Nanobody variants against a redox disulfide domain protein

The target was the hybrid cluster protein-associated redox disulfide domain protein from Lachnospiraceae.

Target sequence, possibly a single domain: MEDFEYEEGPVGSEDLIGEIANMYPETQDFLSSLGMHCFGCAAAGAETLAEACRVHGLNTFKVKRELNRIITENPA

Starting nanobody, numbered sequentially along the chain: EVQLVESGGGVVQPGRSLRLSCAASGFPFRKFAMHWVRQAPGKGLEWIGNIAPKGTTAYNPSLKSLVTISRDDSTNTLYLQMNSLRAEDTAIYYCARQQGSSGSYTIEGLHSWGKGTLVTVSS

Backbone model:
């Protein structure tokens, strides 16, 4: 296993939720579990990760780290 | 540690083609968008283009007909193919890893860079 820290993964706080879900489909179930369900909706999909986390009362750093772990550990 | 090592530079005659390589290590290369940037003598950085994890590319419009970016995720290698080289293509060529998933040709989002490889186009 690489010595990669998920904090510096492919997803950053300013990335749009819709783009994250599109580029990394493996993240969709996790995003949905956080209440971020409208990936095809222009309004919801246009929020950054930071904005979405703020709206939902979530820690952006922890959500970003978990997204990056999901992406990095996906063999596809 | 993240490492990016460019190679394939050298002296080349005008009108020739050249392929540069960037060997990546220390991170899951297949999951990151990657970029090429160049700097001609006495000039600022010029974005050449990028390639996303799924292979979609975008290019600086002024260079689009002259360059092709590709990647080989099995060897963790990024490539830049340059055709019909001219003296003005003389520059140091850098590969860089994009931080974040937003497709953009802003240099501000590029936090990990190689040392560059020099291409000199000369008779």
């Amino acid at each position: 296993m690489e010595d990669f820290e998920y904090e510096e993964g492919p997803v950053g706080s300013e990335d749009l939720i819709g783009e994250i879900a599109n580029m990394y489909p493996e993240t969709q179930d996790f995003l949905s579990s956080l209440g971020m369900h409208c990936f095809g909706c222009a309004a919801a999909g246009a929020e950054t990760l930071a904005e979405a986390c703020r709206v939902h009362g979530l820690n952006t750093f922890k959500v970003k780290r978990e997204l990056n772990r999901i992406i990095t550990e996906n063999p596809a | 540690e993240v490492q990016l090592v460019e190679s394939g530079g050298g002296v080349v005659q005008p009108g020739r083609s050249l392929r540069l390589s960037c060997a990546a290590s220390g991170f899951p290369f297949r999951k990151f968008a990657m970029h090429w940037v160049r700097q001609a003598p006495g000039k600022g950085l010029e974005w050449i283009g990028n390639i996303a994890p799924k292979g979609t590319t975008a290019y600086n419009p002024s260079l689009k007909s002259l360059v092709t970016i590709s990647r080989d995720d099995s060897t963790n290698t990024l490539y830049l193919q340059m055709n019909s080289l001219r003296a003005e293509d003389t520059a140091i060529y850098y590969c860089a890893r994009q931080q974040g998933s937003s497709g953009s040709y802003t240099i501000e989002g590029l936090h990990s860079w190689g040392k560059g490889t020099l291409v000199t186009v000369s008779s």

All structures and outcomes were computed predictions, and nothing was measured in a laboratory.

1. The first candidate was K31G/S101K. In CDR1, Lys31 formed a salt bridge with target Glu26, while Ser101 in CDR3 hydrogen-bonded to target Pro10 and Asp15. Predicted affinity fell sharply from the baseline, the starting design. No reliable pose emerged. Losing the salt bridge may have mattered, but neither replacement was tested alone.

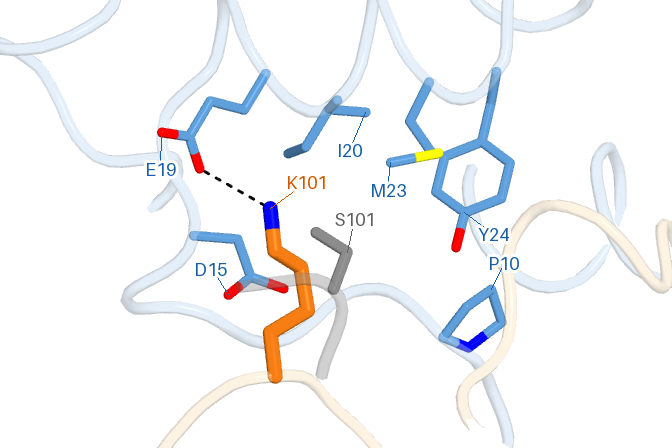
S101K beside target Pro10, Asp15 and Glu19, with the old side chain gray, the new one orange and target residues blue. In every panel, a dashed line is a polar contact in that particular model; the text counts only contacts that most of the models share.

2. K31H/S101L changed the same partners of target Glu26 and Asp15. The predicted loss was large, and the binder could not be placed with confidence. Histidine, shorter than lysine and mostly uncharged, would probably not sustain the salt bridge.

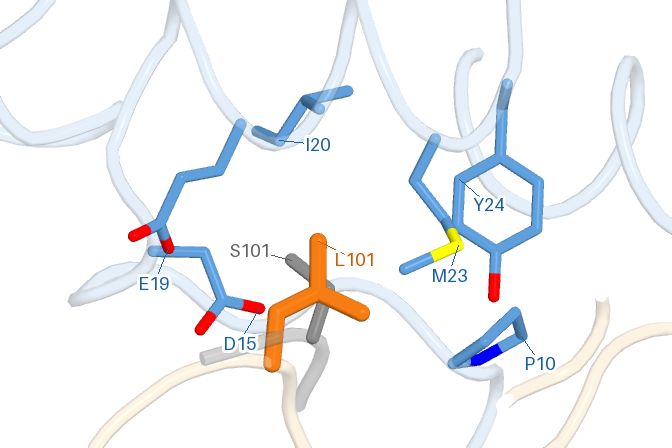
S101L with target Asp15, Ile20, Met23 and Tyr24.

3. F32Y added a hydroxyl to the CDR1 ring that rested against target Phe4, Gly9 and Pro10. The modelled interface deteriorated. Tyr32 kept only the latter two contacts, and binder Lys54 lost its hold on target Asn22 and Met23. Accommodating the hydroxyl may have shifted the binder.

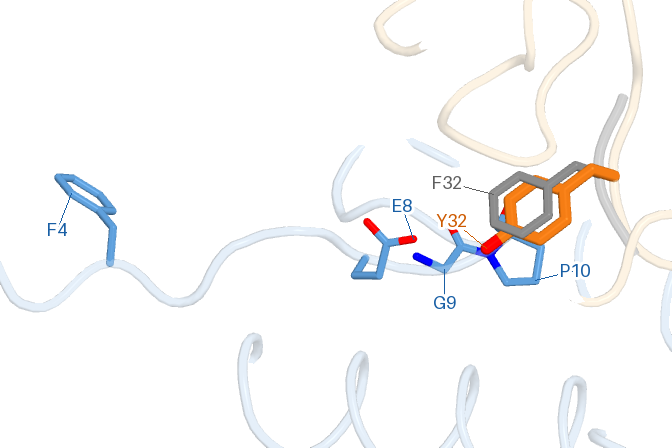
F32Y among target Phe4, Glu8, Gly9 and Pro10.

4. P28F/Q99T replaced CDR1 Pro28, which lay against target Phe4 and Thr72, and CDR3 Gln99, which hydrogen-bonded to the target backbone at Glu8 and Gly9. This was a much poorer predicted binder, with no dependable pose. Either exchanging proline for a bulky ring or introducing a branched threonine could have disturbed a loop.

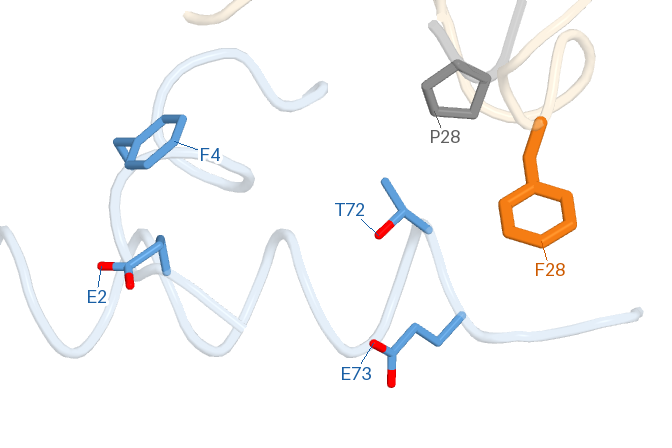
P28F near target Glu2, Phe4, Thr72 and Glu73.

5. R30N/Q99N shortened two residues that hydrogen-bonded to the target backbone: CDR1 Arg30 at Asn74 and Ala76, and Gln99 at Glu8 and Gly9. The pair was predicted to be neutral and was not kept. Asn30 only grazed target Ala76, while Asn99 lay against target Glu8. A new backbone bond between binder Gly100 and target Gly9 may have offset the lost ones.

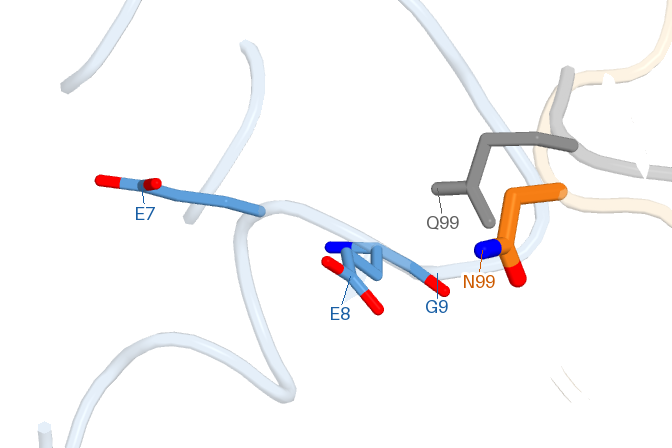
Q99N alongside target Glu7, Glu8 and Gly9.

6. G100H put a side chain on a CDR3 glycine that lightly brushed target residues Gly9 through Gly12 and Asp15. Predicted affinity dropped steeply, and the pose became uncertain. There was probably too little room for a ring against this target loop.

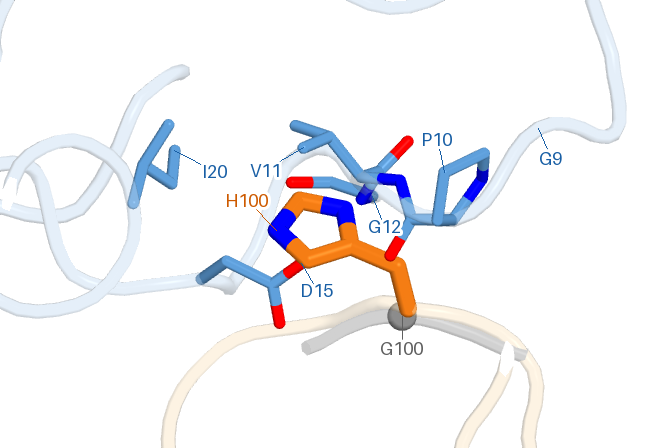
G100H laid onto the baseline pose, with target Gly9, Pro10, Val11, Gly12 and Asp15.

7. P28M/F32Y altered two CDR1 residues that both touched target Phe4. The combination was predicted to be strongly deleterious and gave no trustworthy pose. Since F32Y alone had cost less, methionine apparently added harm, perhaps by removing proline's restraint on the loop.

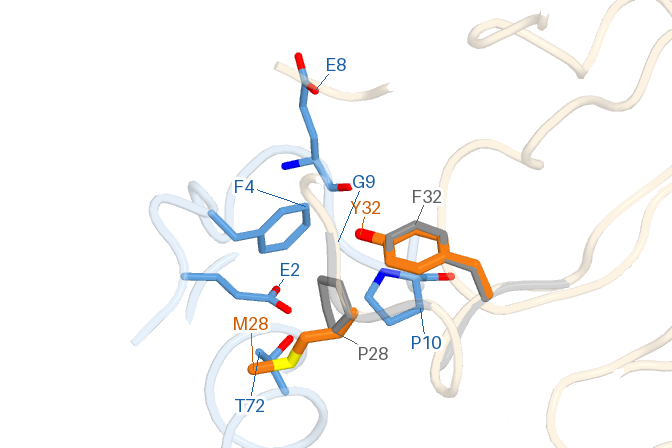
P28M/F32Y laid onto the baseline pose, near target Phe4, Gly9, Pro10 and Thr72.

8. K54M removed the charge from a CDR2 lysine that contacted target Met23 and hydrogen-bonded to the backbone of target Asn22. The result was a predicted loss. The new contacts could not be established, but methionine's side chain cannot donate a hydrogen bond, a plausible cause.

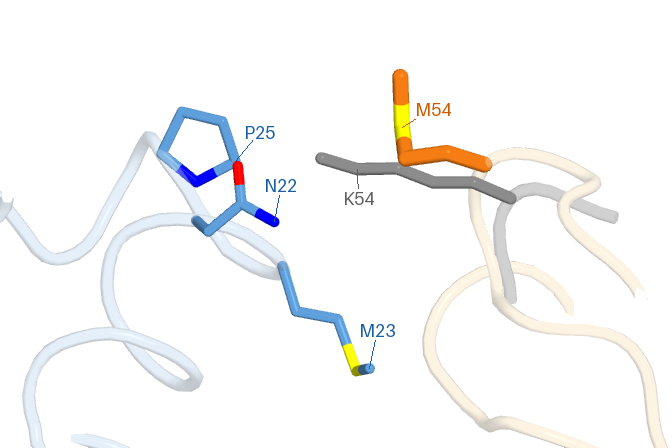
K54M beside target Asn22, Met23 and Pro25.

9. R30G/G100Y removed the arginine that held the target's C-terminal tail and enlarged the glycine beside target Gly9. This candidate was a poorer predicted binder, and its placement was unresolved. Lost tail bonds or crowding at binder position 100 could each have contributed.

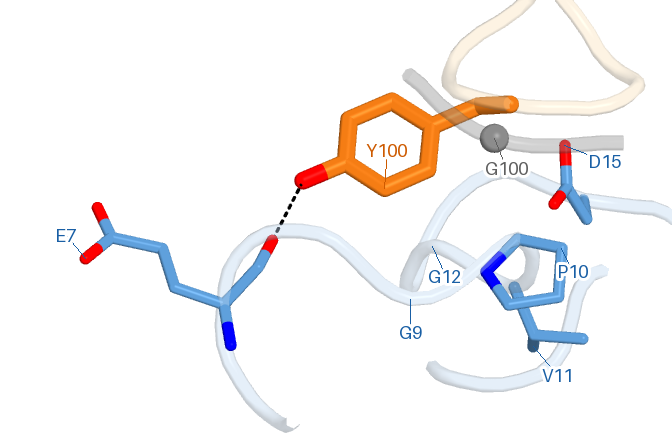
G100Y with target Gly9, Pro10, Val11 and Gly12.

10. S102G trimmed a CDR3 serine that hydrogen-bonded to target Asp15 through both backbone and side chain. Predicted affinity fell. Gly102 retained only the backbone bond, and binder Arg30 lost contact with target Pro75. The missing hydroxyl or a more flexible loop may have been responsible.

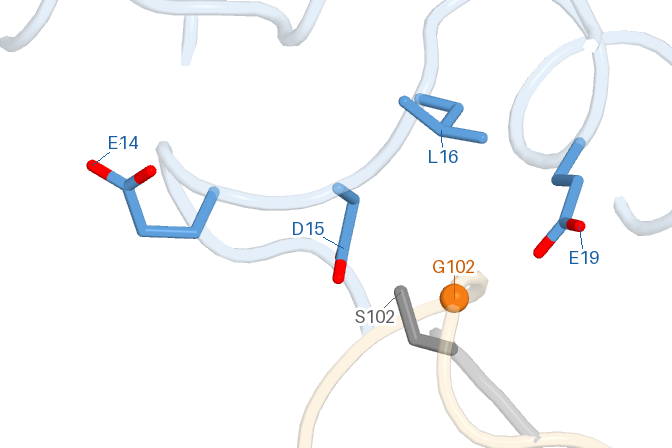
S102G near target Glu14, Asp15, Leu16 and Glu19.

11. S101L, made alone on the starting design, replaced the serine bonded to target Pro10 and Asp15. Predicted affinity rose greatly, and this candidate became the baseline. Leu101 gave up the hydroxyl bond but kept both backbone bonds, and it nestled against target Asp15, Glu19, Ile20, Met23 and Tyr24. Binder Gly100 also gained a backbone bond to target Gly9. Leucine probably filled a largely hydrophobic patch beyond serine's reach. By comparison, the loss in candidate 2 pointed to K31H.

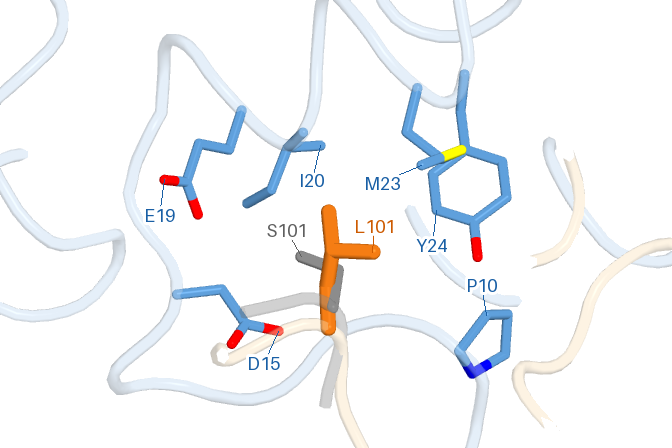
S101L among target Pro10, Asp15, Glu19, Ile20, Met23 and Tyr24.

12. F32T/S102F, added to the Leu101 baseline, changed the ring lying on target Gly9 and Pro10 and the serine whose backbone bonded to target Asp15. The modelled interface deteriorated severely, leaving no credible pose. Threonine may have covered the target loop poorly, or phenylalanine may have been ill suited to the acidic surface.

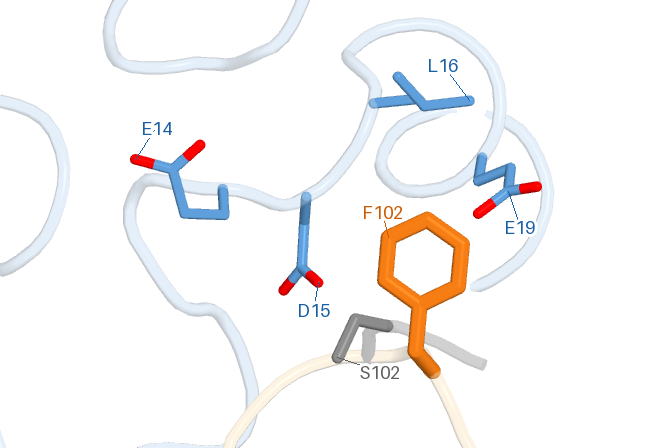
S102F beside target Glu14, Asp15, Leu16 and Glu19.

13. A52N/Q99L changed CDR2 Ala52, which had no consistent target contact, and Gln99, which touched target Glu8 and bonded to the backbone of target Gly9. The pair brought a predicted gain and joined S101L in the baseline. Leu99 lay against both target residues, while Asn52 just reached target Met23. Binder Lys54 gained a hydrogen bond to target Asn22, and Leu101 a contact with target Val11. The fit seemed closer, although neither replacement could be credited separately.

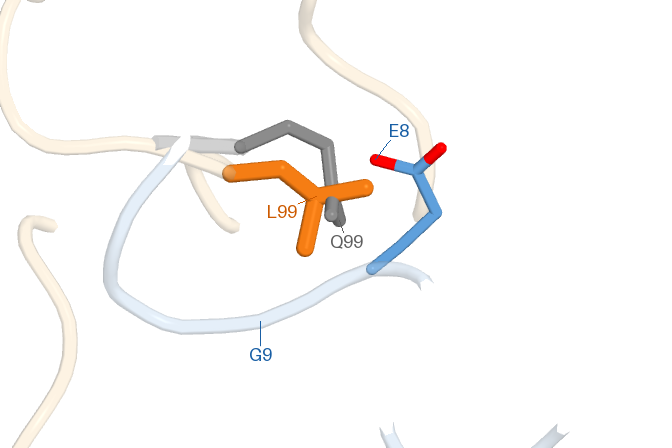
Q99L alongside target Glu8 and Gly9.

14. K31Y replaced the lysine that paired with target Glu26 and leaned on target Tyr24 and Ile71. A large predicted loss followed. Tyr31 still touched the latter two and added target Pro10, but the salt bridge was gone, and binder Arg30 and Leu101 also lost contacts. Aromatic packing apparently could not substitute for the positive charge.

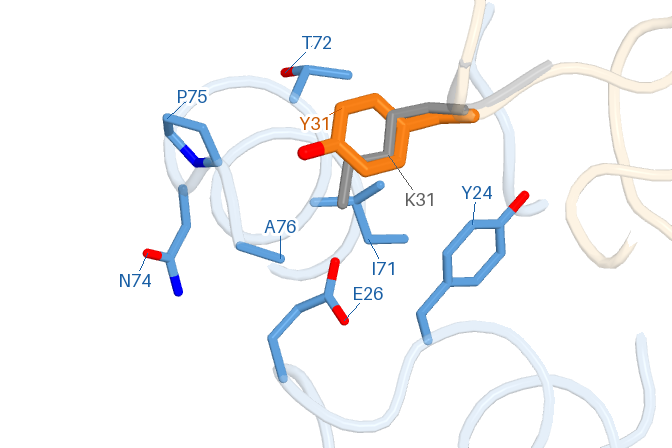
K31Y with target Tyr24, Glu26 and Ile71.

15. G100E introduced an acid where the binder's glycine made a backbone bond with target Gly9. The replacement was predicted to be deleterious. That bond disappeared, and Glu100 sat against target Gly12, close to the negative charge of target Asp15. Repulsion probably compounded the difficulty of fitting a side chain here.

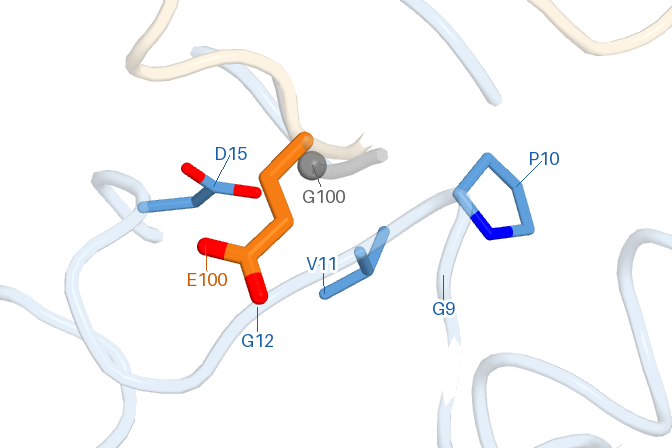
G100E near target Gly9, Gly12 and Asp15.

16. R30V/K31M made two CDR1 residues hydrophobic: Arg30, bonded to the target backbone from Asn74 to Ala76, and Lys31, paired with target Glu26. Predicted affinity fell far below the baseline, and no convincing pose remained. Neither new side chain could supply those polar interactions, which likely explained the loss.

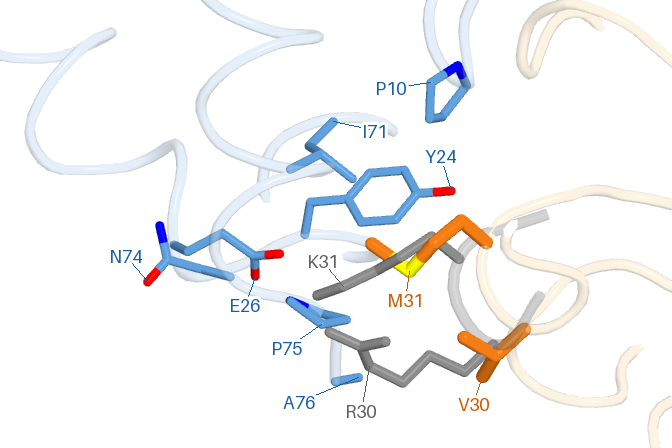
R30V/K31M with target Tyr24, Glu26, Asn74, Pro75 and Ala76.

The best design overall was candidate 13, which carried A52N/Q99L/S101L and was a far better predicted binder than the start, with a confidently modelled interface.

Its sequence: EVQLVESGGGVVQPGRSLRLSCAASGFPFRKFAMHWVRQAPGKGLEWIGNINPKGTTAYNPSLKSLVTISRDDSTNTLYLQMNSLRAEDTAIYYCARQLGLSGSYTIEGLHSWGKGTLVTVSS

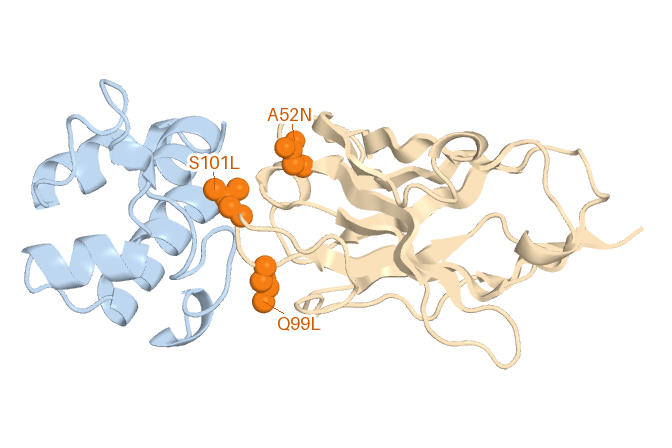
The whole final complex, with the target pale blue, the binder pale orange and the side chains from A52N/Q99L/S101L as orange spheres.

The predictions favored a hydrophobic leucine at binder position 101, against target Ile20, Met23 and Tyr24, and a positively charged lysine at 31, opposite target Glu26. In CDR3 they also favored glycine at 100, close to the target loop, and serine at 102, bonding to target Asp15. Binder Phe32 suited target Gly9 and Pro10, and Lys54 supplied a hydrogen-bond donor for target Asn22. Binder Asn52 and Leu99 were favored as a pair. The case for binder Pro28 and Arg30 was less direct, since neither was changed alone and Arg30 was replaced in a neutral candidate. The changes to avoid, by these predictions, were removing the charge at 31 or 54, adding bulk or an acid at 100, adding a hydroxyl to the ring at 32, and removing the side chain at 102.